# Tuning a minibinder against a DUF192 protein

The target was a DUF192 domain-containing protein from Leptospiraceae.

Target sequence: MFQLRSKLLPILLFLFAVSYNVNARDIEKITIYVDEHPLLVEIVNTPRDRARGLMYRKSMGENEGMLFVFSEPDYLSFWMKNTWIPLSIAYFNRDKRITDIHDMKPNQTKELYHSSEKALYALEVNQGWFAKRKIGKFGVLKIPDRVKAVQ

Starting binder: GQHISDLSGFSVEEIREFFEQFDIETLEKEIAHLEEYGGDNPDKLTQLRVLRQVLAEKIAERRRREQ

Computed backbone of the complex, before any changes:
């Protein structure tokens, strides 16, 4: 209680505590495919999990990633603050087709990465993963039907 | 990365603290993006209002430091 009255410290702890409390459940990991290429991904499907993303992670396996799942298609914004892994992001429309891919500079706050169209999914992988496999616009996401956004 | 364009379910206080991490130029870019693409969704309108408040506070702080 007393620590929560400090403007700076309790407010920051509240945001992280709420984020971690929402993440108290195990984050689901599943195998997905992009154009026949398998990935083992963490699913982030709540606003709080999506806002945390891959922050503070030191590394990620070559065929691992994070799939951001939204409840409805929308224009998305992503940021790389405190995100140390060099990443590529692909945005997918509701038909599970890639609309655009960005290589994102790690650990900086000057560039925002917006989807060019409304997207229902975003997939983050190690930078270059898409290019190495010649995956581009219209690449196809295959995921189990049960994967959905959760409030 | 971090998704930043829709913090639905966050309190106004939580949204404010999240965007206090942004510098002025990044706040301006996200505000412009939300103005163009955010529509009339009540949660996004709340987020936009908070973003504008944080921006105003950061501009005032910068001006004080420059005096």
């Amino acid at each position: 209680m007393f620590q929560l009255r400090s403007k700076l410290l309790p407010i920051l702890l509240f945001l992280f505590a709420v984020s971690y409390n929402v993440n108290a459940r195990d984050i689901e990991k599943i195998t997905i495919y992009v154009d026949e290429h398998p990935l083992l991904v963490e699913i982030v499907n709540t606003p709080r999990d999506r806002a945390r993303g891959l922050m503070y992670r030191k590394s990620m396996g070559e065929n691992e990633g994070m799939l951001f799942v939204f409840s409805e298609p929308d224009y998305l914004s992503f940021w790389m603050k405190n995100t140390w892994i060099p990443l590529s992001i692909a945005y997918f429309n509701r038909d599970k087709r890639i609309t655009d891919i960005h290589d994102m500079k790690p650990n900086q706050t000057k560039e925002l990465y917006h989807s060019s169209e409304k997207a229902l999914y975003a997939l983050e992988v190690n930078q270059g993963w898409f290019a190495k496999r010649k995956i581009g616009k219209f690449g196809v996401l295959k995921i189990p039907d049960r994967v959905k956004a959760v409030q | 990365g971090q998704h930043i364009s829709d913090l639905s379910g966050f309190s106004v206080e939580e949204i404010r603290e999240f965007f206090e991490q942004f510098d002025i130029e990044t706040l301006e870019k996200e505000i412009a993006h939300l103005e163009e693409y955010g529509g009339d969704n009540p949660d996004k309108l709340t987020q936009l209002r908070v973003l504008r408040q944080v921006l105003a506070e950061k501009i005032a702080e910068r001006r004080r430091r420059e005096q």

Every structure here, and every gain, loss or tie in binding, was computed rather than measured.

## The helices and the N-terminal loop

The first trial paired S11A with E30A, and predicted affinity fell sharply against the starting design, which served as the reference until a variant beat it. The binder's S11, in a loop, had no stable target contact, while its E30, on helix 2, hydrogen-bonded to target S77. Alanine cannot make that bond, though neither mutation was tested alone.

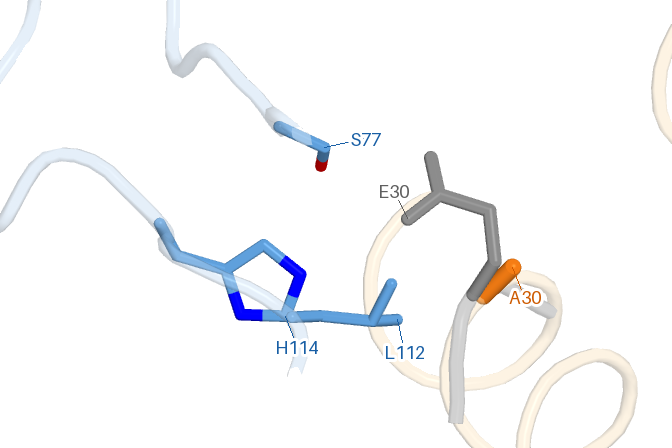
E30A overlaid on the earlier pose, with the old side chain gray, the new one orange, and target S77, L112 and H114 blue. Throughout, dashed lines are the polar contacts of just the one model drawn; some don't hold up in repeat predictions, and the text doesn't count them.

L7F and F10Q, both in the N-terminal loop, were together predicted to weaken binding. L7 had only grazed target A51, whereas the F10 ring had rested against target P47 and R48. The variant could not be placed reliably, leaving the cause unresolved.

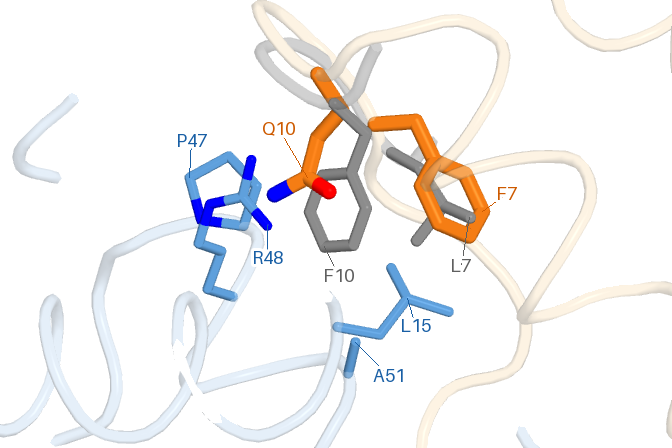
L7F and F10Q overlaid on the earlier pose, near target P47, R48 and A51.

E30D alone underperformed badly in silico. Aspartate keeps glutamate's charge but is one carbon shorter. No dependable complex emerged, but the result suggested that reaching target S77 took a longer side chain.

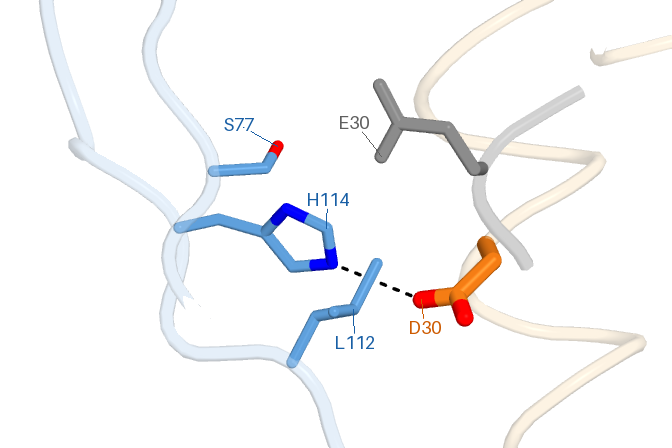
E30D beside target S77, L112 and H114.

On helix 1, E14Y left predicted affinity essentially unchanged. The glutamate had touched target L15 and formed a salt bridge with target R48; the tyrosine lay against target W79 instead. Elsewhere, contacts with target L112 and T109 appeared while others with R48, K81 and W79 vanished, apparently an even trade. The reference kept E14.

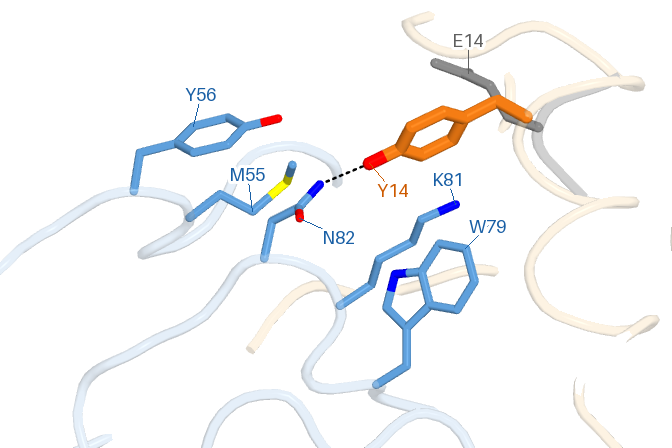
E14Y near target M55, W79 and K81, with the old binder overlaid on the new pose.

H33R, on helix 2, was predicted to diminish binding. The histidine had sat against target Y75 and H114 and hydrogen-bonded to target S77. A long, flexible arginine may have fitted less well than a compact ring, although its placement was uncertain.

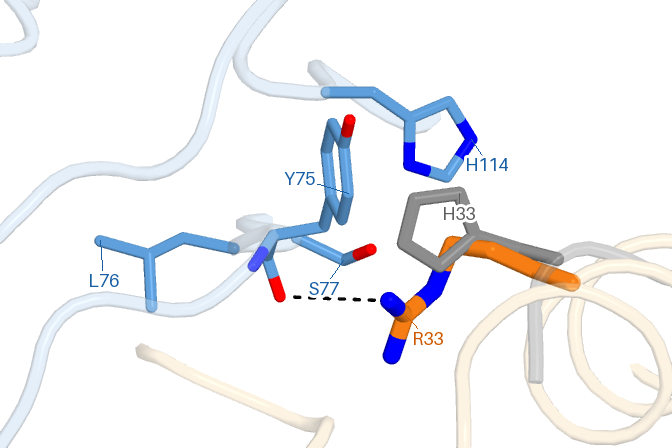
H33R among target Y75, S77 and H114.

E17D made little difference to predicted binding and was not kept. Shortening this helix 1 side chain removed its contact with target I11, which therefore seemed to contribute little.

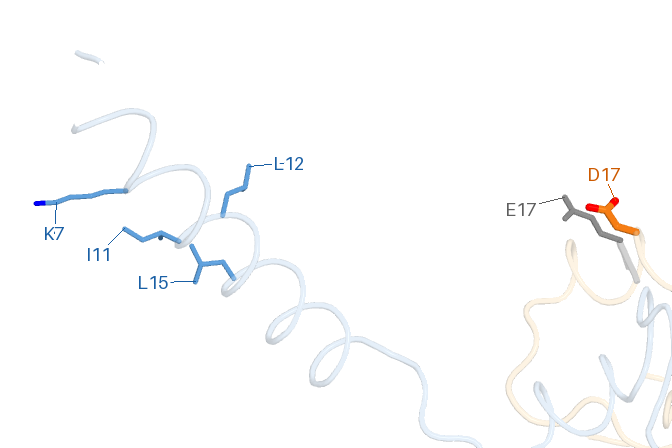
E17D near target I11, L12 and L15.

E17L also tied with the reference in silico and was set aside. Leucine preserved the contact with target I11, but a hydrophobic partner for that residue brought no evident benefit.

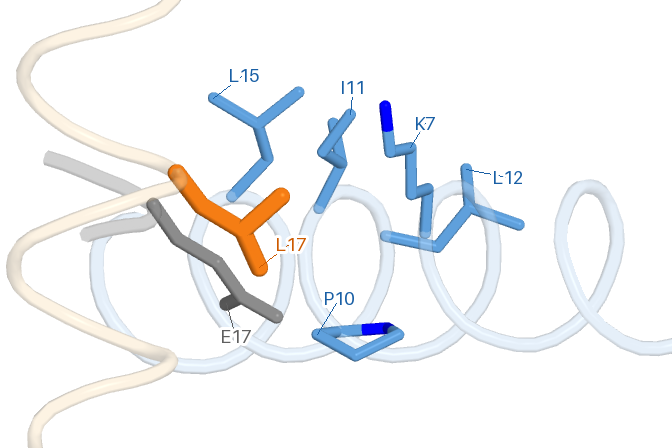
E17L near target P10, I11 and L15.

Back in the N-terminal loop, Q2Y decreased predicted affinity. The glutamine had nestled against target A51 and M55, with its backbone hydrogen-bonded to that of target W79. The variant had no reliable pose; perhaps the bulky ring disturbed this close backbone pairing.

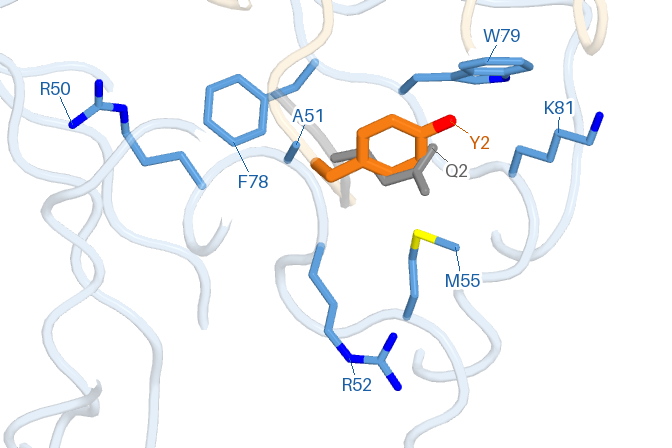
Q2Y among target A51, M55 and W79.

## Polar and charged positions around the interface

Combining Q21W with E30S was predicted to weaken binding severely. Q21, on helix 1, had leaned on target K81, and E30 had bonded to target S77. Serine's short reach fitted the earlier pattern at position 30, but without a trustworthy model the tryptophan could not be ruled out.

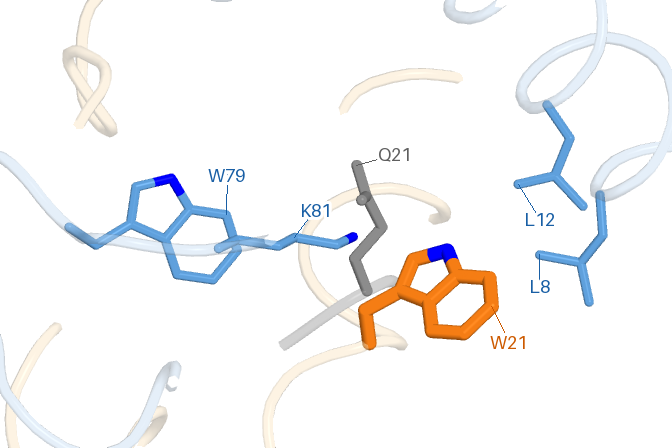
Q21W beside target W79 and K81.

D23G with K44E brought another steep drop in predicted affinity. The binder's loop residue D23 had no lasting target contact, but its K44, on helix 3, formed a salt bridge with target D74. Reversing that charge plausibly turned attraction into repulsion, though glycine may also have loosened the loop.

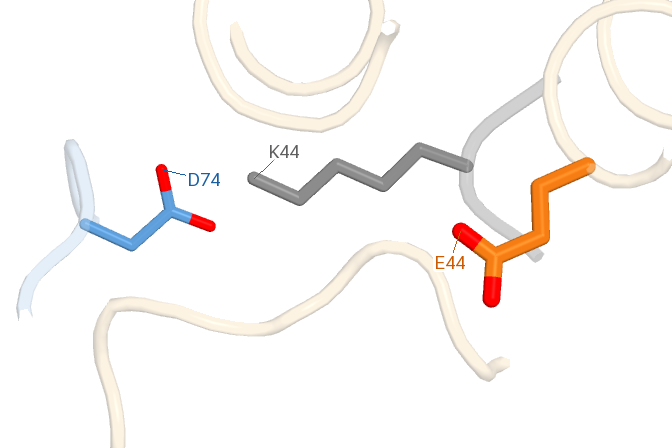
K44E overlaid on the earlier pose, beside target D74.

The pair G1R and E14Q underperformed in silico. G1 had made a backbone hydrogen bond to target E124, and E14 had paired with target R48. Crowding at the chain's tip or the lost charge could have been responsible; the uncertain structure did not distinguish them.

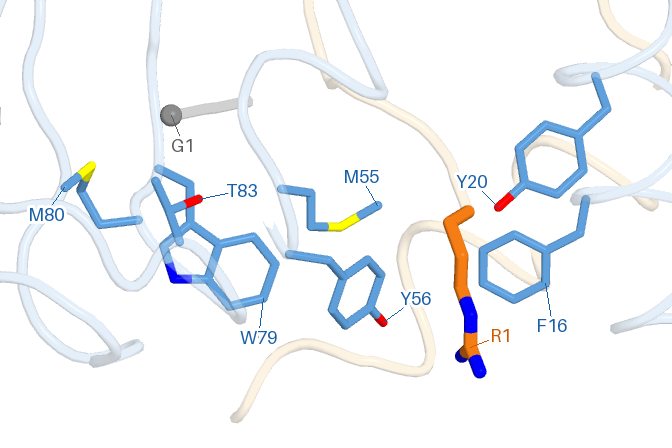
G1R overlaid on the earlier pose, near target M55, W79 and M80.

E14K was predicted to diminish binding greatly. It put a positive charge where glutamate had faced target R48. Since tyrosine had been tolerated here, repulsion was a likelier explanation than the missing salt bridge alone.

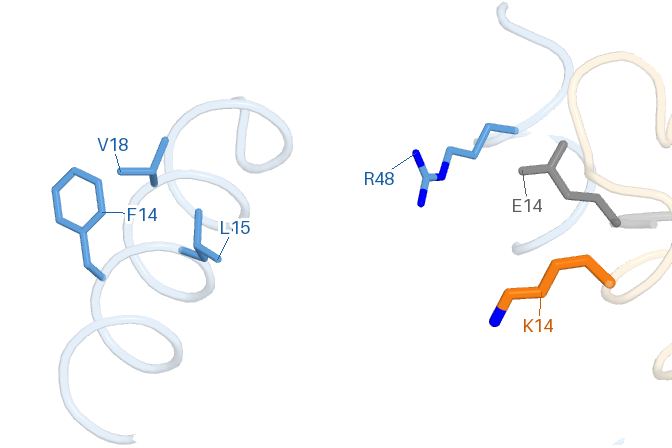
E14K near target L15 and R48.

Predicted affinity also plunged with K44N. Neutral asparagine could not replace lysine's salt bridge to target D74, and no convincing complex was found. This single mutation suggested that losing the attraction was costly even without adding repulsion.

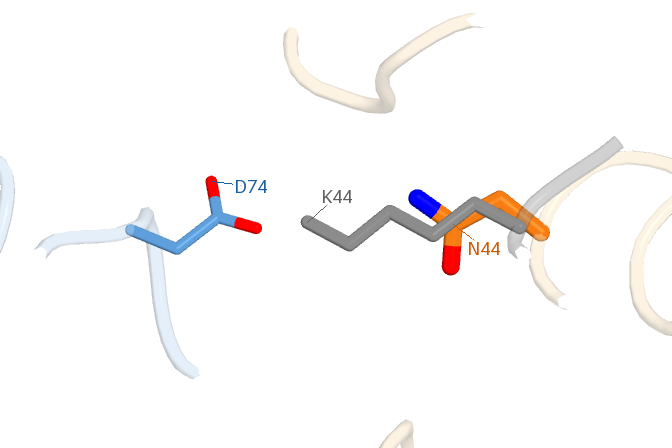
K44N beside target D74.

## The loops and helix 2

D23P was predicted to strengthen binding and became the new reference. Where aspartate had made no steady contact, proline met target T109, and the binder's nearby T26 gained a contact with target W79. The proline ring may have both supplied a nonpolar surface and stiffened the link between helices 1 and 2.

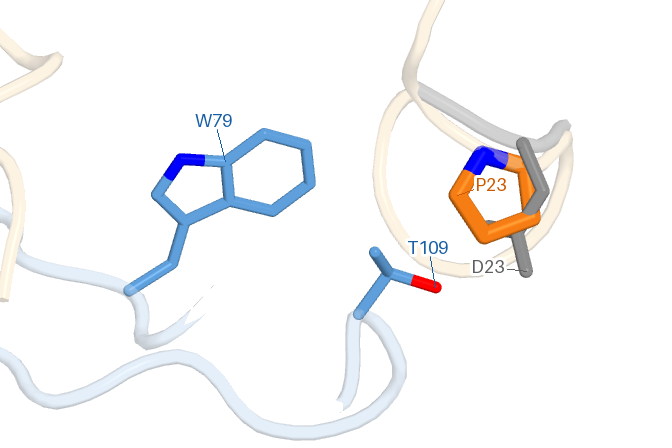
D23P near target W79 and T109.

On that background, S5Q decreased predicted affinity. Serine had hydrogen-bonded to the backbone of target Y75 and S77 and touched target L76; glutamine engaged only S77. The binder's D6 gained a salt bridge with target R50, but this apparently did not make up for losing a small hydroxyl side chain close to the target backbone.

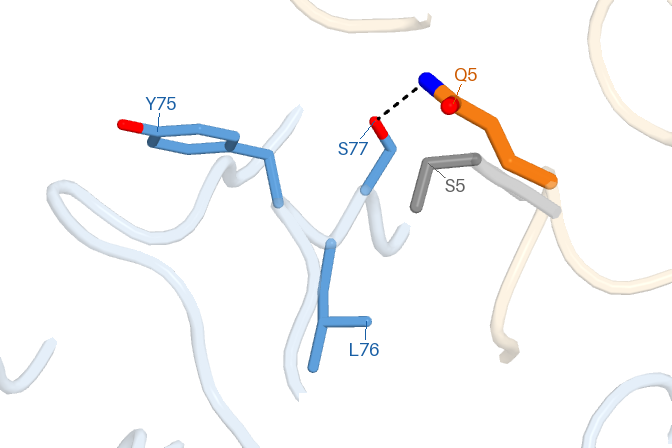
S5Q beside target Y75, L76 and S77.

H3D and S5T together were predicted to boost binding greatly, and both joined the reference. D3 kept histidine's backbone hydrogen bond to target R50 and its contacts with target F70 and F78, while adding a salt bridge to R50. T5 retained the bond to target S77's backbone and the L76 contact, but lost the Y75 bond. The new charge pair was an appealing explanation, though neither mutation was isolated.

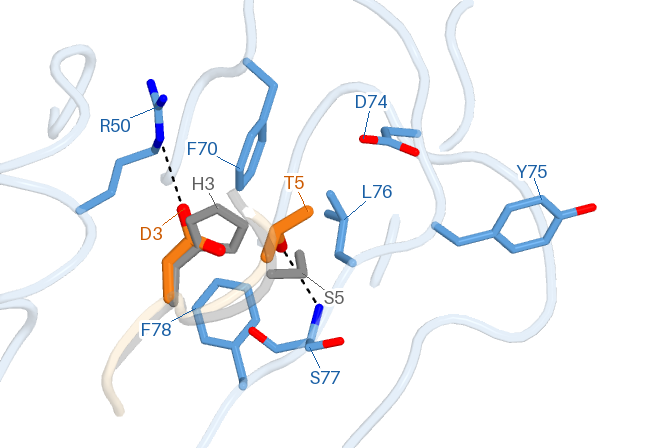
H3D and S5T among target R50, F70, L76, S77 and F78.

E30R outperformed that reference in silico and was carried forward. Glutamate had by now been bonding to target S77 and H114; arginine kept only the S77 bond. Elsewhere, binder G1, I4 and D6 gained contacts with target L54, L112 and P47, respectively, and D6 no longer sat near the like-charged target D74. Given the results with alanine, aspartate and serine, position 30 seemed to need length and hydrogen bonding more than negative charge.

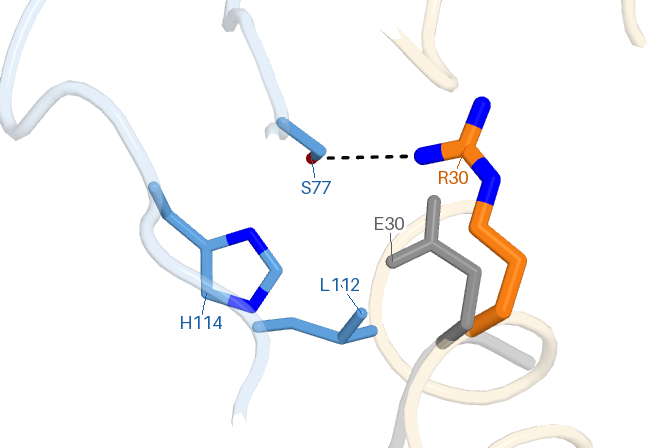
E30R beside target S77, L112 and H114.

F10N left predicted affinity about level and was not adopted. Asparagine gave up the ring's contacts with target P47 and R48, and binder D6 and G9 also lost their hold on that region. New contacts with target W79, K110 and L112 may have compensated. The ring thus looked dispensable in this background, a caution against blaming F10Q alone for the earlier loss.

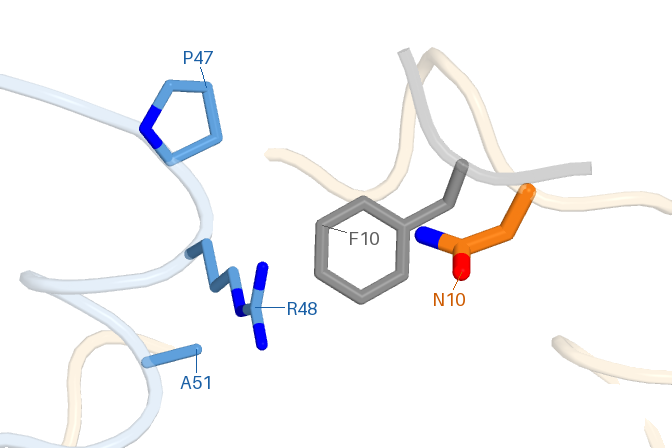
F10N near target P47, R48 and A51.

## The interface as a whole

The best design carried H3D, S5T, D23P and E30R, and far outperformed the start in silico, with a confidently modelled interface.

Final binder: GQDITDLSGFSVEEIREFFEQFPIETLEKRIAHLEEYGGDNPDKLTQLRVLRQVLAEKIAERRRREQ

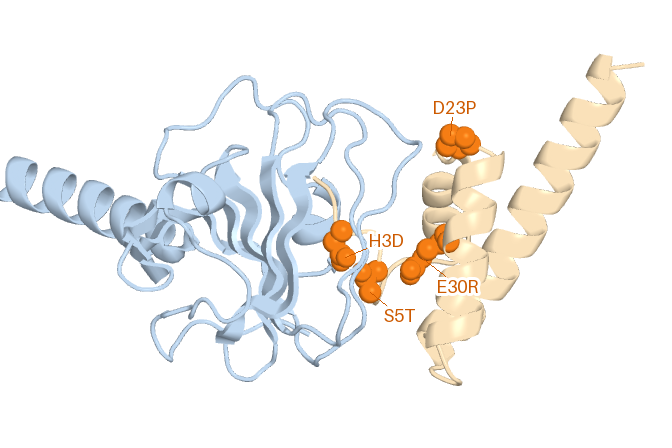
The final complex, with the target pale blue, the binder pale orange and the mutated side chains shown as orange spheres.

The predictions favored an N-terminal loop lying close against the target, with binder residues 1 to 4 pairing backbone to backbone with target L54, W79, R50 and S77. Within that loop, they preferred glutamine to tyrosine at position 2, and an aspartate at 3, facing target R50, combined with a small hydroxyl side chain at 5.

Further along the binder, they favored proline at 23 against target T109, a long hydrogen-bonding side chain at 30 reaching target S77, histidine at 33 against target Y75 and H114, and lysine at 44 opposite target D74. Binder positions 10 and 17 were more forgiving. The choices to avoid, by these predictions, were glutamine at 5, a positive charge at 14 near target R48, a short side chain at 30, arginine at 33 and loss of the positive charge at 44.